Q: What surface does this nanobody cover on its target, a TonB-dependent receptor from an unclassified Siphonobacter?

The target, possibly just one domain of the protein, reads: MTIEGQLVTRQNQPISDATILIQSGPGAFAEVAALTDANGKFSLSGLNQPGDYQVLVTTTVQQKSFTVHVPATSQTFVL

The starting nanobody reads: QVQLVESGGGLVQVGGSLRLSCVVSGSVSGIRIMGWYRQAPGKRREMVADIYTGGVTNYAGSVKGRFTISRDNAKKTSYLQMNNVKPEDTGVYYCRLIALRLYWGQGTQVTVSS

The predicted pose of the binder on its target:
């Protein structure tokens, strides 16, 4: 199972080179961050159980946590 | 193997000062944030201070103006200067590192006595 999506500003501008980490969730999951690409896209793989995951987004100037209910459609995270 | 090693905890009197240190041992890349969290008995672990790689800082409202976070990038070390401490500052202080993984230290006890 995978959490995929895009990280954007409130003005819908992509945010690159941010880390996307799972802080908590059910079962085992990969503890290595995904990085957002030039279009703000990311993919977190290696989830083995459905449920609520707390996902931490970190940039060079801020961080914000999001709840994702897996299995999920593509996410849009707004900072 | 990456480890976070806290030091500087102990007993301090109300109104006093204490300085905590957290050293990152091992090879780690992509450091974004070094920070400090704390937990008092029976309470949730709470954010105290964060410092970003670019030097931006963020503080919990309860410590703003009293605590200062800083870092030494060459030594991969963060510092928490605790001034004018209060009884409610008592707790276990944990170093947190956000890089390509999330790392926690084992914690160091701070006890504020009157």
């Amino acid at each position: 199972m995978t959490i995929e999506g895009q990280l954007v500003t409130r003005q819908n501008q992509p945010i690159s080179d941010a880390t996307i980490l799972i802080q908590s969730g059910p079962g085992a999951f990969a503890e290595v961050a995904a990085l957002t690409d030039a279009n703000g896209k990311f993919s977190l793989s290696g989830l083995n159980q459905p449920g609520d995951y707390q996902v931490l987004v970190t940039t060079t100037v801020q961080q914000k946590s999001f709840t994702v209910h897996v299995p999920a459609t593509s996410q849009t995270f707004v900072l | 193997q990456v480890q976070l090693v806290e030091s500087g905890g102990g007993l301090v009197q109300v109104g006093g000062s204490l300085r905590l240190s957290c050293v990152v041992s091992g090879s780690v890349s992509g450091i974004r944030i070094m920070g400090w969290y704390r937990q008092a008995p029976g309470k949730r672990r709470e954010m105290v201070a964060d410092i970003y790689t670019g030097g931006v800082t963020n503080y919990a409202g309860s410590v703003k103006g009293r605590f200062t976070i800083s870092r030494d990038n060459a030594k991969k070390t963060s510092y928490l200067q605790m001034n004018n401490v209060k009884p409610e500052d008592t707790g276990v202080y944990y170093c947190r590192l956000i890089a390509l993984r999330l790392y926690w230290g084992q914690g160091t006890q701070v006890t504020v006595s009157s």

A: It covers a patch of strands and neighbouring loops. CDR1 lies by target Asp17, Thr19 and Thr58, CDR2 follows Thr60 through Gln63, and CDR3 spans from Glu31 and Leu35 to Thr58 and Gln63. Numbering is sequential along each chain, not an antibody scheme. All structures and binding effects here are computed and would need experiments to confirm them.

Q: Taking that design as the reference, the first mutant is Y52D. Binder Tyr52, in CDR2, rests on target Thr60, Val61 and Gln62 and hydrogen-bonds to the Gln63 backbone. Is the prediction better, worse or a tie?

A: Worse. The mutant has no reliably modelled pose. Aspartate is short and charged, so it probably cannot cover this stretch as the tyrosine ring does.

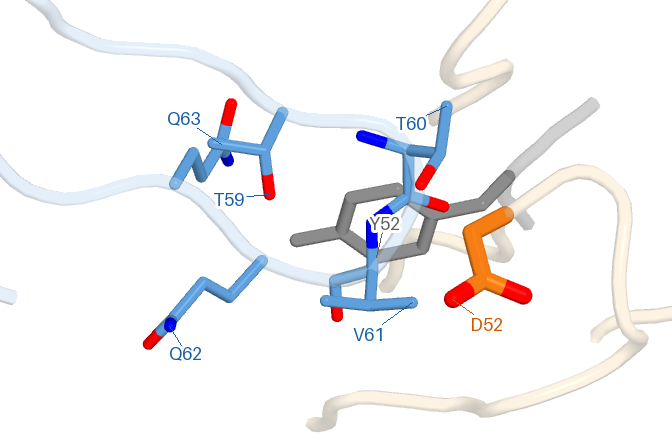
Y52D beside target Thr59 through Gln63, with the old side chain gray, the new one orange and target residues blue. Here and below, any dashes link polar atoms that lie close in one sampled model; the text goes by what most predictions agree on, which may be fewer bonds.

Q: Y52W puts a larger ring against those same target residues. What is the impact on predicted binding strength?

A: It decreases, and again the binder's placement is uncertain. Aromatic character alone seems insufficient: tryptophan is bulkier and lacks tyrosine's hydroxyl.

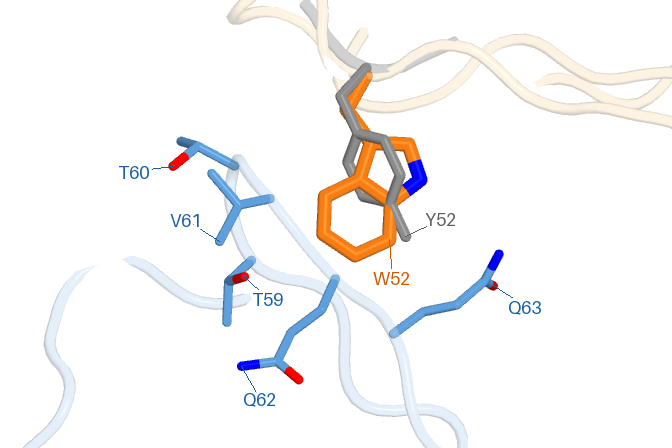
Y52W laid onto the reference pose, beside target Thr59 through Gln63.

Q: Consider D50S/R96Q/I98R. Binder Asp50 in CDR2 grazes target Gln63. In CDR3, Arg96 hydrogen-bonds to that glutamine and Ile98 leans on target Thr58. Is this worth pursuing?

A: No, it is predicted to bind worse, without a dependable pose. The mutant changes both polar neighbours of Gln63 and puts a charge at a packing position. Any of these could be responsible.

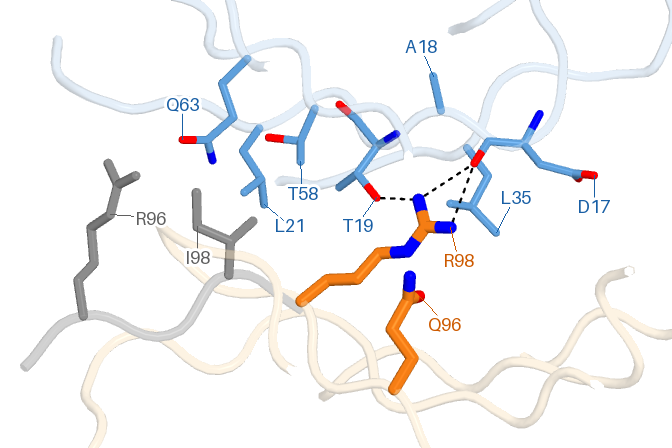
R96Q and I98R, with target residues including Thr19, Thr58 and Gln63.

Q: Binder Thr53, in CDR2, has no consistent contact with the target. Is T53A an upgrade over the reference?

A: Yes, a large predicted upgrade, and it becomes the reference. Ala53 sits against target Thr60, and binder Tyr52 gains a further hydrogen bond to target Gln63. The smaller side chain may let CDR2 settle closer.

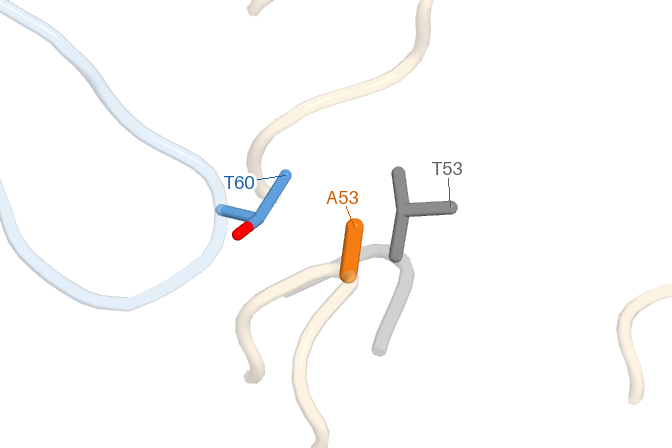
T53A next to target Thr60.

Q: Binder Val56, also in CDR2, touches target Val61. Before V56P goes on an order sheet, is it expected to hurt binding?

A: No, it is predicted to help, and it is carried forward. Pro56 touches the same valine, so the contacts do not explain the gain. Proline restricts the backbone, but any benefit from that is conjecture.

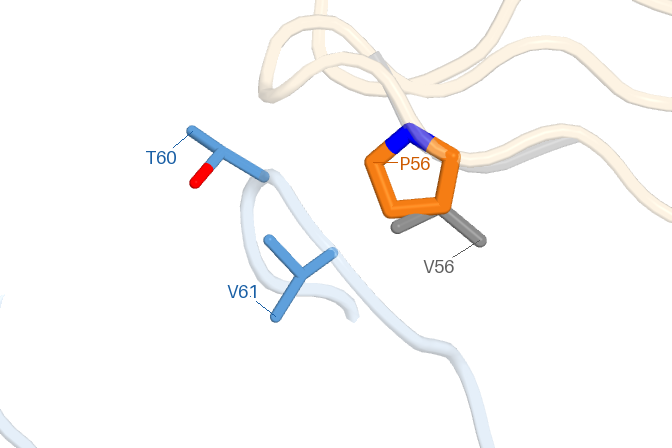
V56P near target Thr60 and Val61.

Q: In CDR3, binder Arg101 forms a salt bridge with target Glu31 and lies against Val32. How is R101K expected to compare: better, worse or level?

A: Much worse. Lys101 keeps the salt bridge and touches both residues, so no missing contact accounts for the drop. Arginine's broad, flat guanidinium group may suit this spot in a way that positive charge alone does not.

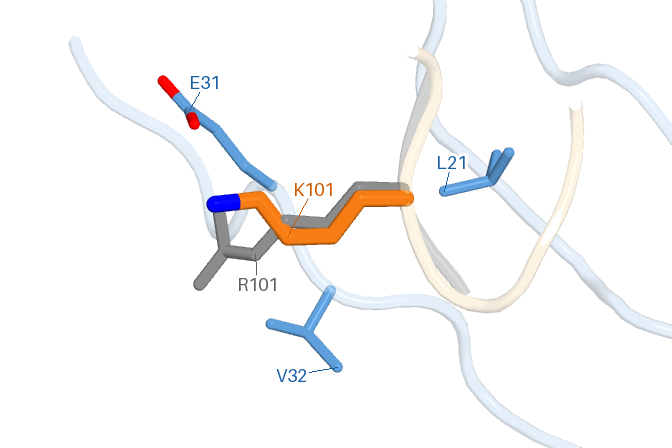
R101K with target Leu21, Glu31 and Val32.

Q: Next is G55Y/L100W/L102F. Binder Gly55 in CDR2 just brushes target Thr60. In CDR3, Leu100 makes a backbone hydrogen bond with target Ala33 and contacts Leu35, while Leu102 contacts target Leu21. What happens to predicted binding strength?

A: It falls steeply, and no convincing pose emerges. The added aromatic bulk may crowd the interface, though the substitutions cannot be judged separately.

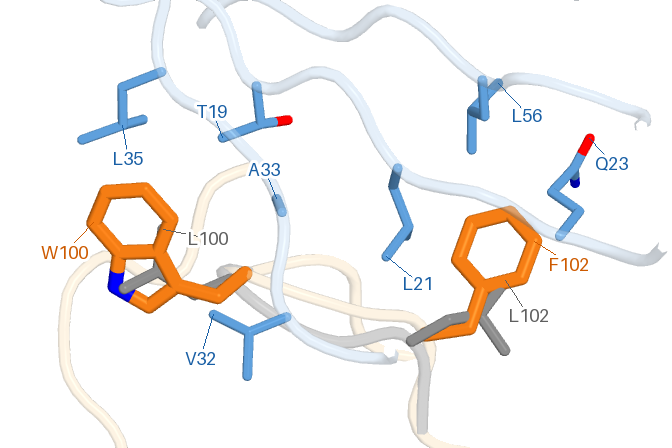
L100W and L102F laid onto the reference pose, near target residues including Leu21, Ala33 and Leu35.

Q: Binder Ile33, in CDR1, packs against target Thr58 and Gln63. Does I33V merit pursuing?

A: Yes, it is predicted to bind better and becomes the reference. Val33 only skims Thr58, Thr59 and Gln63. Since direct contact lessens, the benefit may come from leaving its neighbours more room.

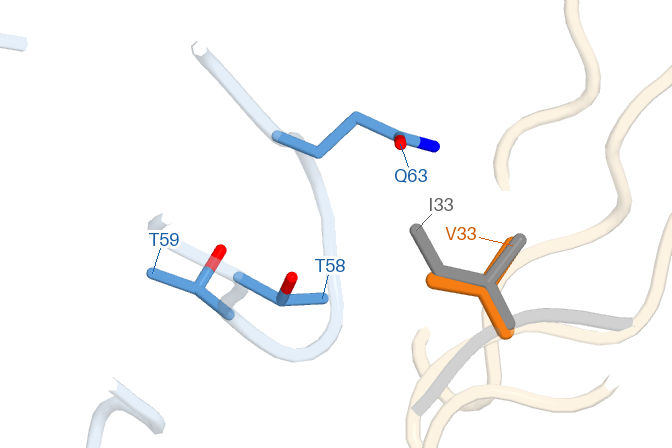
I33V with target Thr58, Thr59 and Gln63.

Q: Binder Tyr52 now lies along target Thr60 through Gln63 and hydrogen-bonds to Gln63. Would Y52M be an upgrade?

A: No, it is a large predicted downgrade. Met52 covers the same residues but loses the hydrogen bond. Binder Arg96 also loses its bond to Gln63, although binder Arg32 gains one to the target Thr58 backbone. Flexible hydrophobic packing seems a poor replacement for a rigid ring with a polar tip.

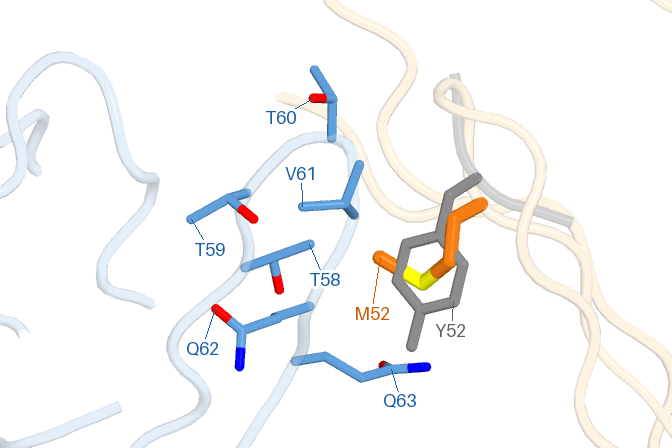
Y52M alongside target Thr58 through Gln63.

Q: Binder Ile98 currently rests on target Leu56 and Thr58. Would I98L harm binding?

A: Yes, predicted binding suffers. Leu98 touches both, but binder Arg96 loses its hydrogen bond to target Gln63, and binder Arg101 its salt bridge to target Glu31. Moving the side-chain branch away from the backbone may shift CDR3.

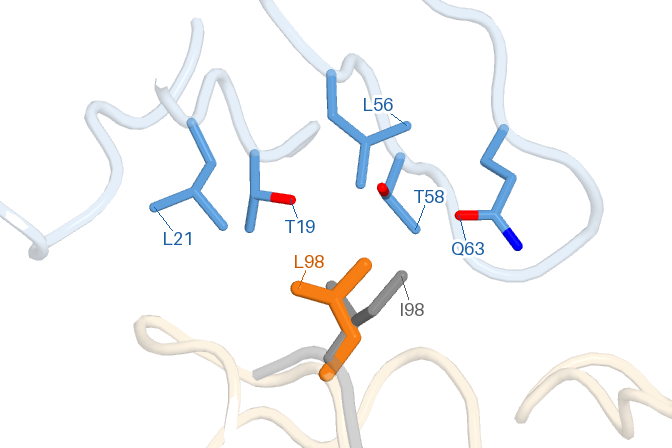
I98L among target residues including Leu56, Thr58 and Gln63.

Q: Binder Gly54, in CDR2, makes a backbone-to-backbone hydrogen bond with target Thr60. Does the prediction put G54H ahead, behind or level?

A: Far behind. His54 keeps that bond and adds both packing and further hydrogen bonding with Thr60, so the contacts do not explain it. The loop may need a backbone shape that glycine adopts easily and other residues find strained.

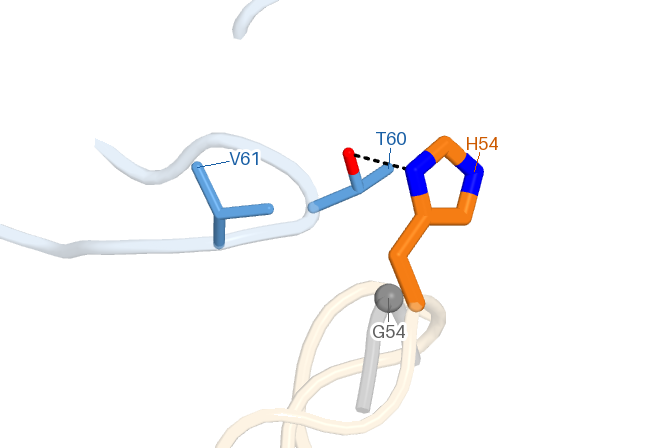
G54H beside target Thr60 and Val61.

Q: Binder Ala99, in CDR3, lightly touches target Thr19 and Leu21. How does A99H affect binding strength?

A: The predicted strength decreases. His99 retains only a faint contact with Thr19. The larger, more polar ring apparently finds no useful partner.

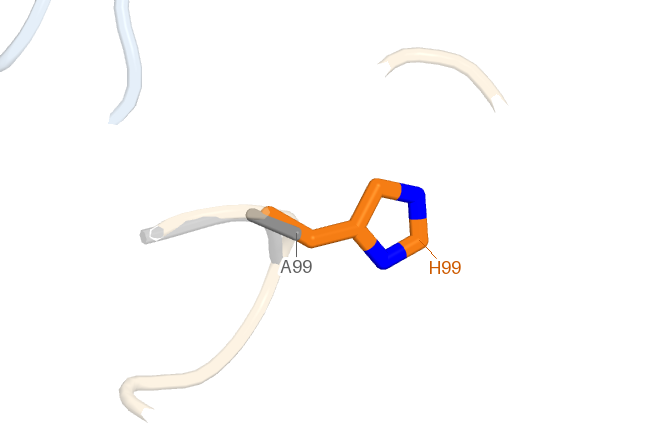
A99H, with no target residue near enough to be drawn.

Q: Take R32Q/A99I/L102Y. Binder Arg32, in CDR1, forms a salt bridge with target Asp17, hydrogen-bonds to its backbone, and lies on Thr19 and Thr58. Binder Ala99 grazes target Thr19 and Leu21, and binder Leu102 grazes target Leu21, Gln23 and Leu56. Is it worth taking further?

A: No, it is expected to bind far worse, and its pose is unresolved. Removing the charge opposite Asp17 is a plausible cause, but the two bulkier CDR3 residues could matter as well.

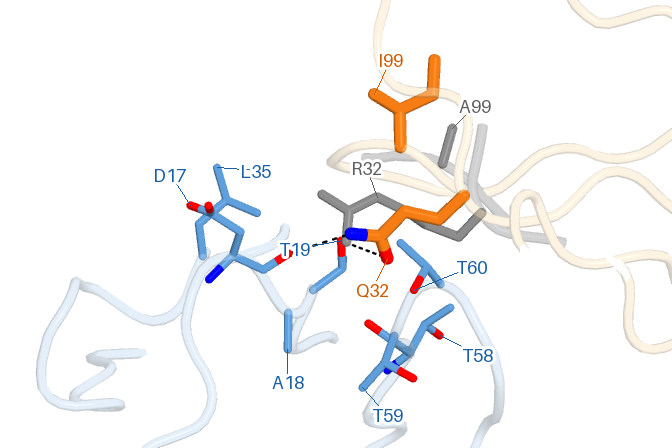
R32Q and A99I, with target residues including Asp17, Thr19 and Thr58.

Q: G54S gives binder Gly54, the backbone partner of target Thr60, a small side chain. Does that improve on the reference?

A: No, it is a major predicted step down. Ser54 touches Thr60 and hydrogen-bonds to its backbone, but the bond between the two backbones is gone. Binder Ala53 also leaves Thr60, and binder Asp50 loses a hydrogen bond to target Gln63. Together with the histidine result, this suggests the loop needs glycine itself.

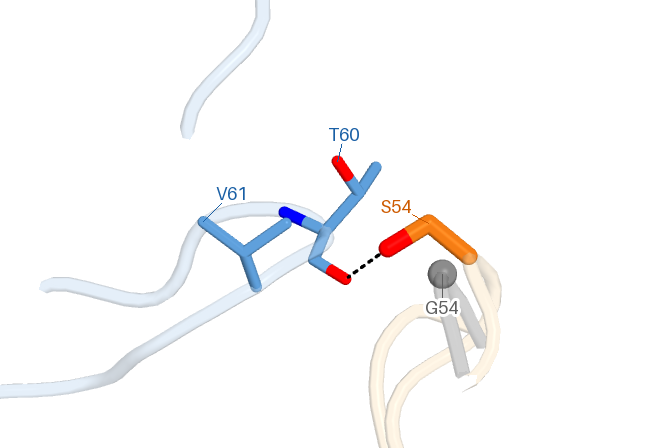
G54S beside target Thr60 and Val61.

Q: P56V restores the original valine where binder Pro56 meets target Val61. Does it cost any binding?

A: No, it is predicted to be essentially neutral, and the reference keeps proline. Val56 makes the same contact. Proline's earlier advantage therefore looks uncertain, or dependent on context, since I33V has been added in between.

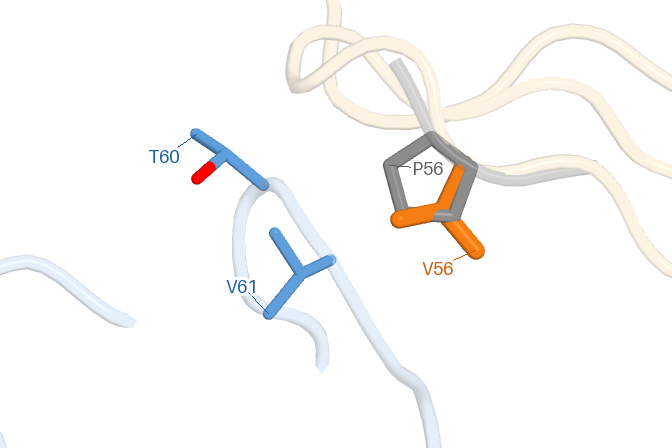
P56V near target Thr60 and Val61.

Q: In G30Y/I31V/I98V, binder Gly30 and Ile31 of CDR1 start with no stable target contact, while Ile98 sits on target Leu56 and Thr58. Is the prediction better, worse or a tie?

A: Better, and all three substitutions enter the reference. Tyr30 reaches target Leu35, Val31 still has no lasting contact, and Val98 keeps both of isoleucine's partners. The ring may cover more hydrophobic surface, and valine preserves the branch near the backbone that leucine lacks. No mutant separates their contributions.

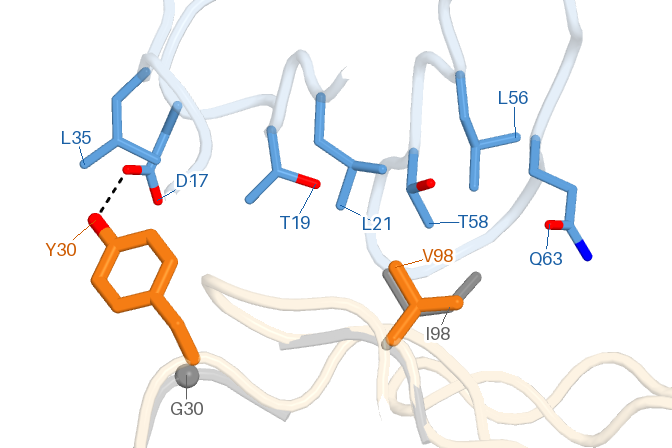
G30Y and I98V, with target residues including Leu35, Leu56 and Thr58.

Q: Binder Tyr52 spans target Thr60 through Gln63, hydrogen-bonding to both the backbone and side chain of Gln63. What does Y52R do to binding strength?

A: It is predicted to drop sharply. Arg52 touches only Val61 and Gln62, and the bonds to Gln63 disappear. Binder Ala53 gains a backbone hydrogen bond with target Thr60 and binder Leu102 settles on target Gln23, apparently without compensating. Like the other replacements, arginine probably cannot match tyrosine's combination of shape and hydrogen bonding.

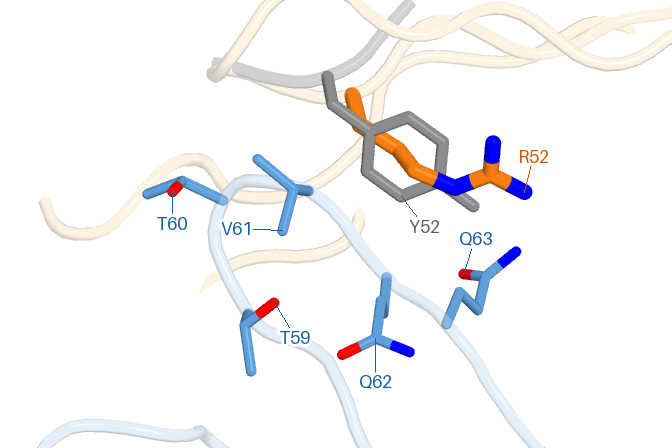
Y52R alongside target Thr59 through Gln63.

Q: Which design is best overall?

A: The one carrying G30Y/I31V/I33V/T53A/V56P/I98V. It is predicted to bind far better than the starting nanobody, with a confidently modelled interface.

Its sequence is: QVQLVESGGGLVQVGGSLRLSCVVSGSVSYVRVMGWYRQAPGKRREMVADIYAGGPTNYAGSVKGRFTISRDNAKKTSYLQMNNVKPEDTGVYYCRLVALRLYWGQGTQVTVSS

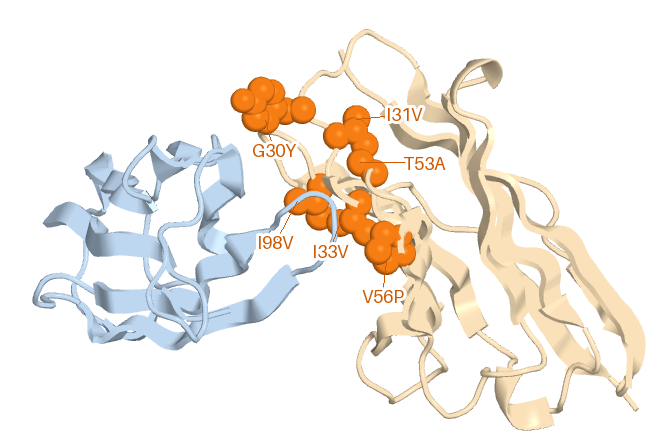
The final complex, with the target pale blue, the binder pale orange and side chains that differ from the start as orange spheres.

Q: What does this target want from a binder?

A: The predictions favor a close fit between CDR2 and target Thr60 through Gln63. That means tyrosine at binder position 52 for packing and hydrogen bonds, a small alanine at 53, and glycine at 54 for the backbone pairing with Thr60. Proline or valine serves at 56, against target Val61. Binder Asp50 and Arg96 supply further hydrogen bonds to Gln63, though neither is varied alone.

Elsewhere, they favor arginine over lysine at binder position 101, opposite target Glu31, and compact residues at 33 and 99. Position 98 seems to suit isoleucine or valine against target Leu56 and Thr58. The best design also has Arg32 at the target Asp17 backbone, Leu100 pairing with the target Ala33 backbone, Tyr30 and Leu100 on target Leu35, and Leu102 on target Leu21, though these binder positions change only in combinations.

The predictions argue against replacing Tyr52, adding a side chain at 54, using leucine at 98, or introducing several bulky residues together. Keeping or even adding contacts can still lower predicted binding, so side-chain shape and loop geometry appear to matter as much as what a residue touches.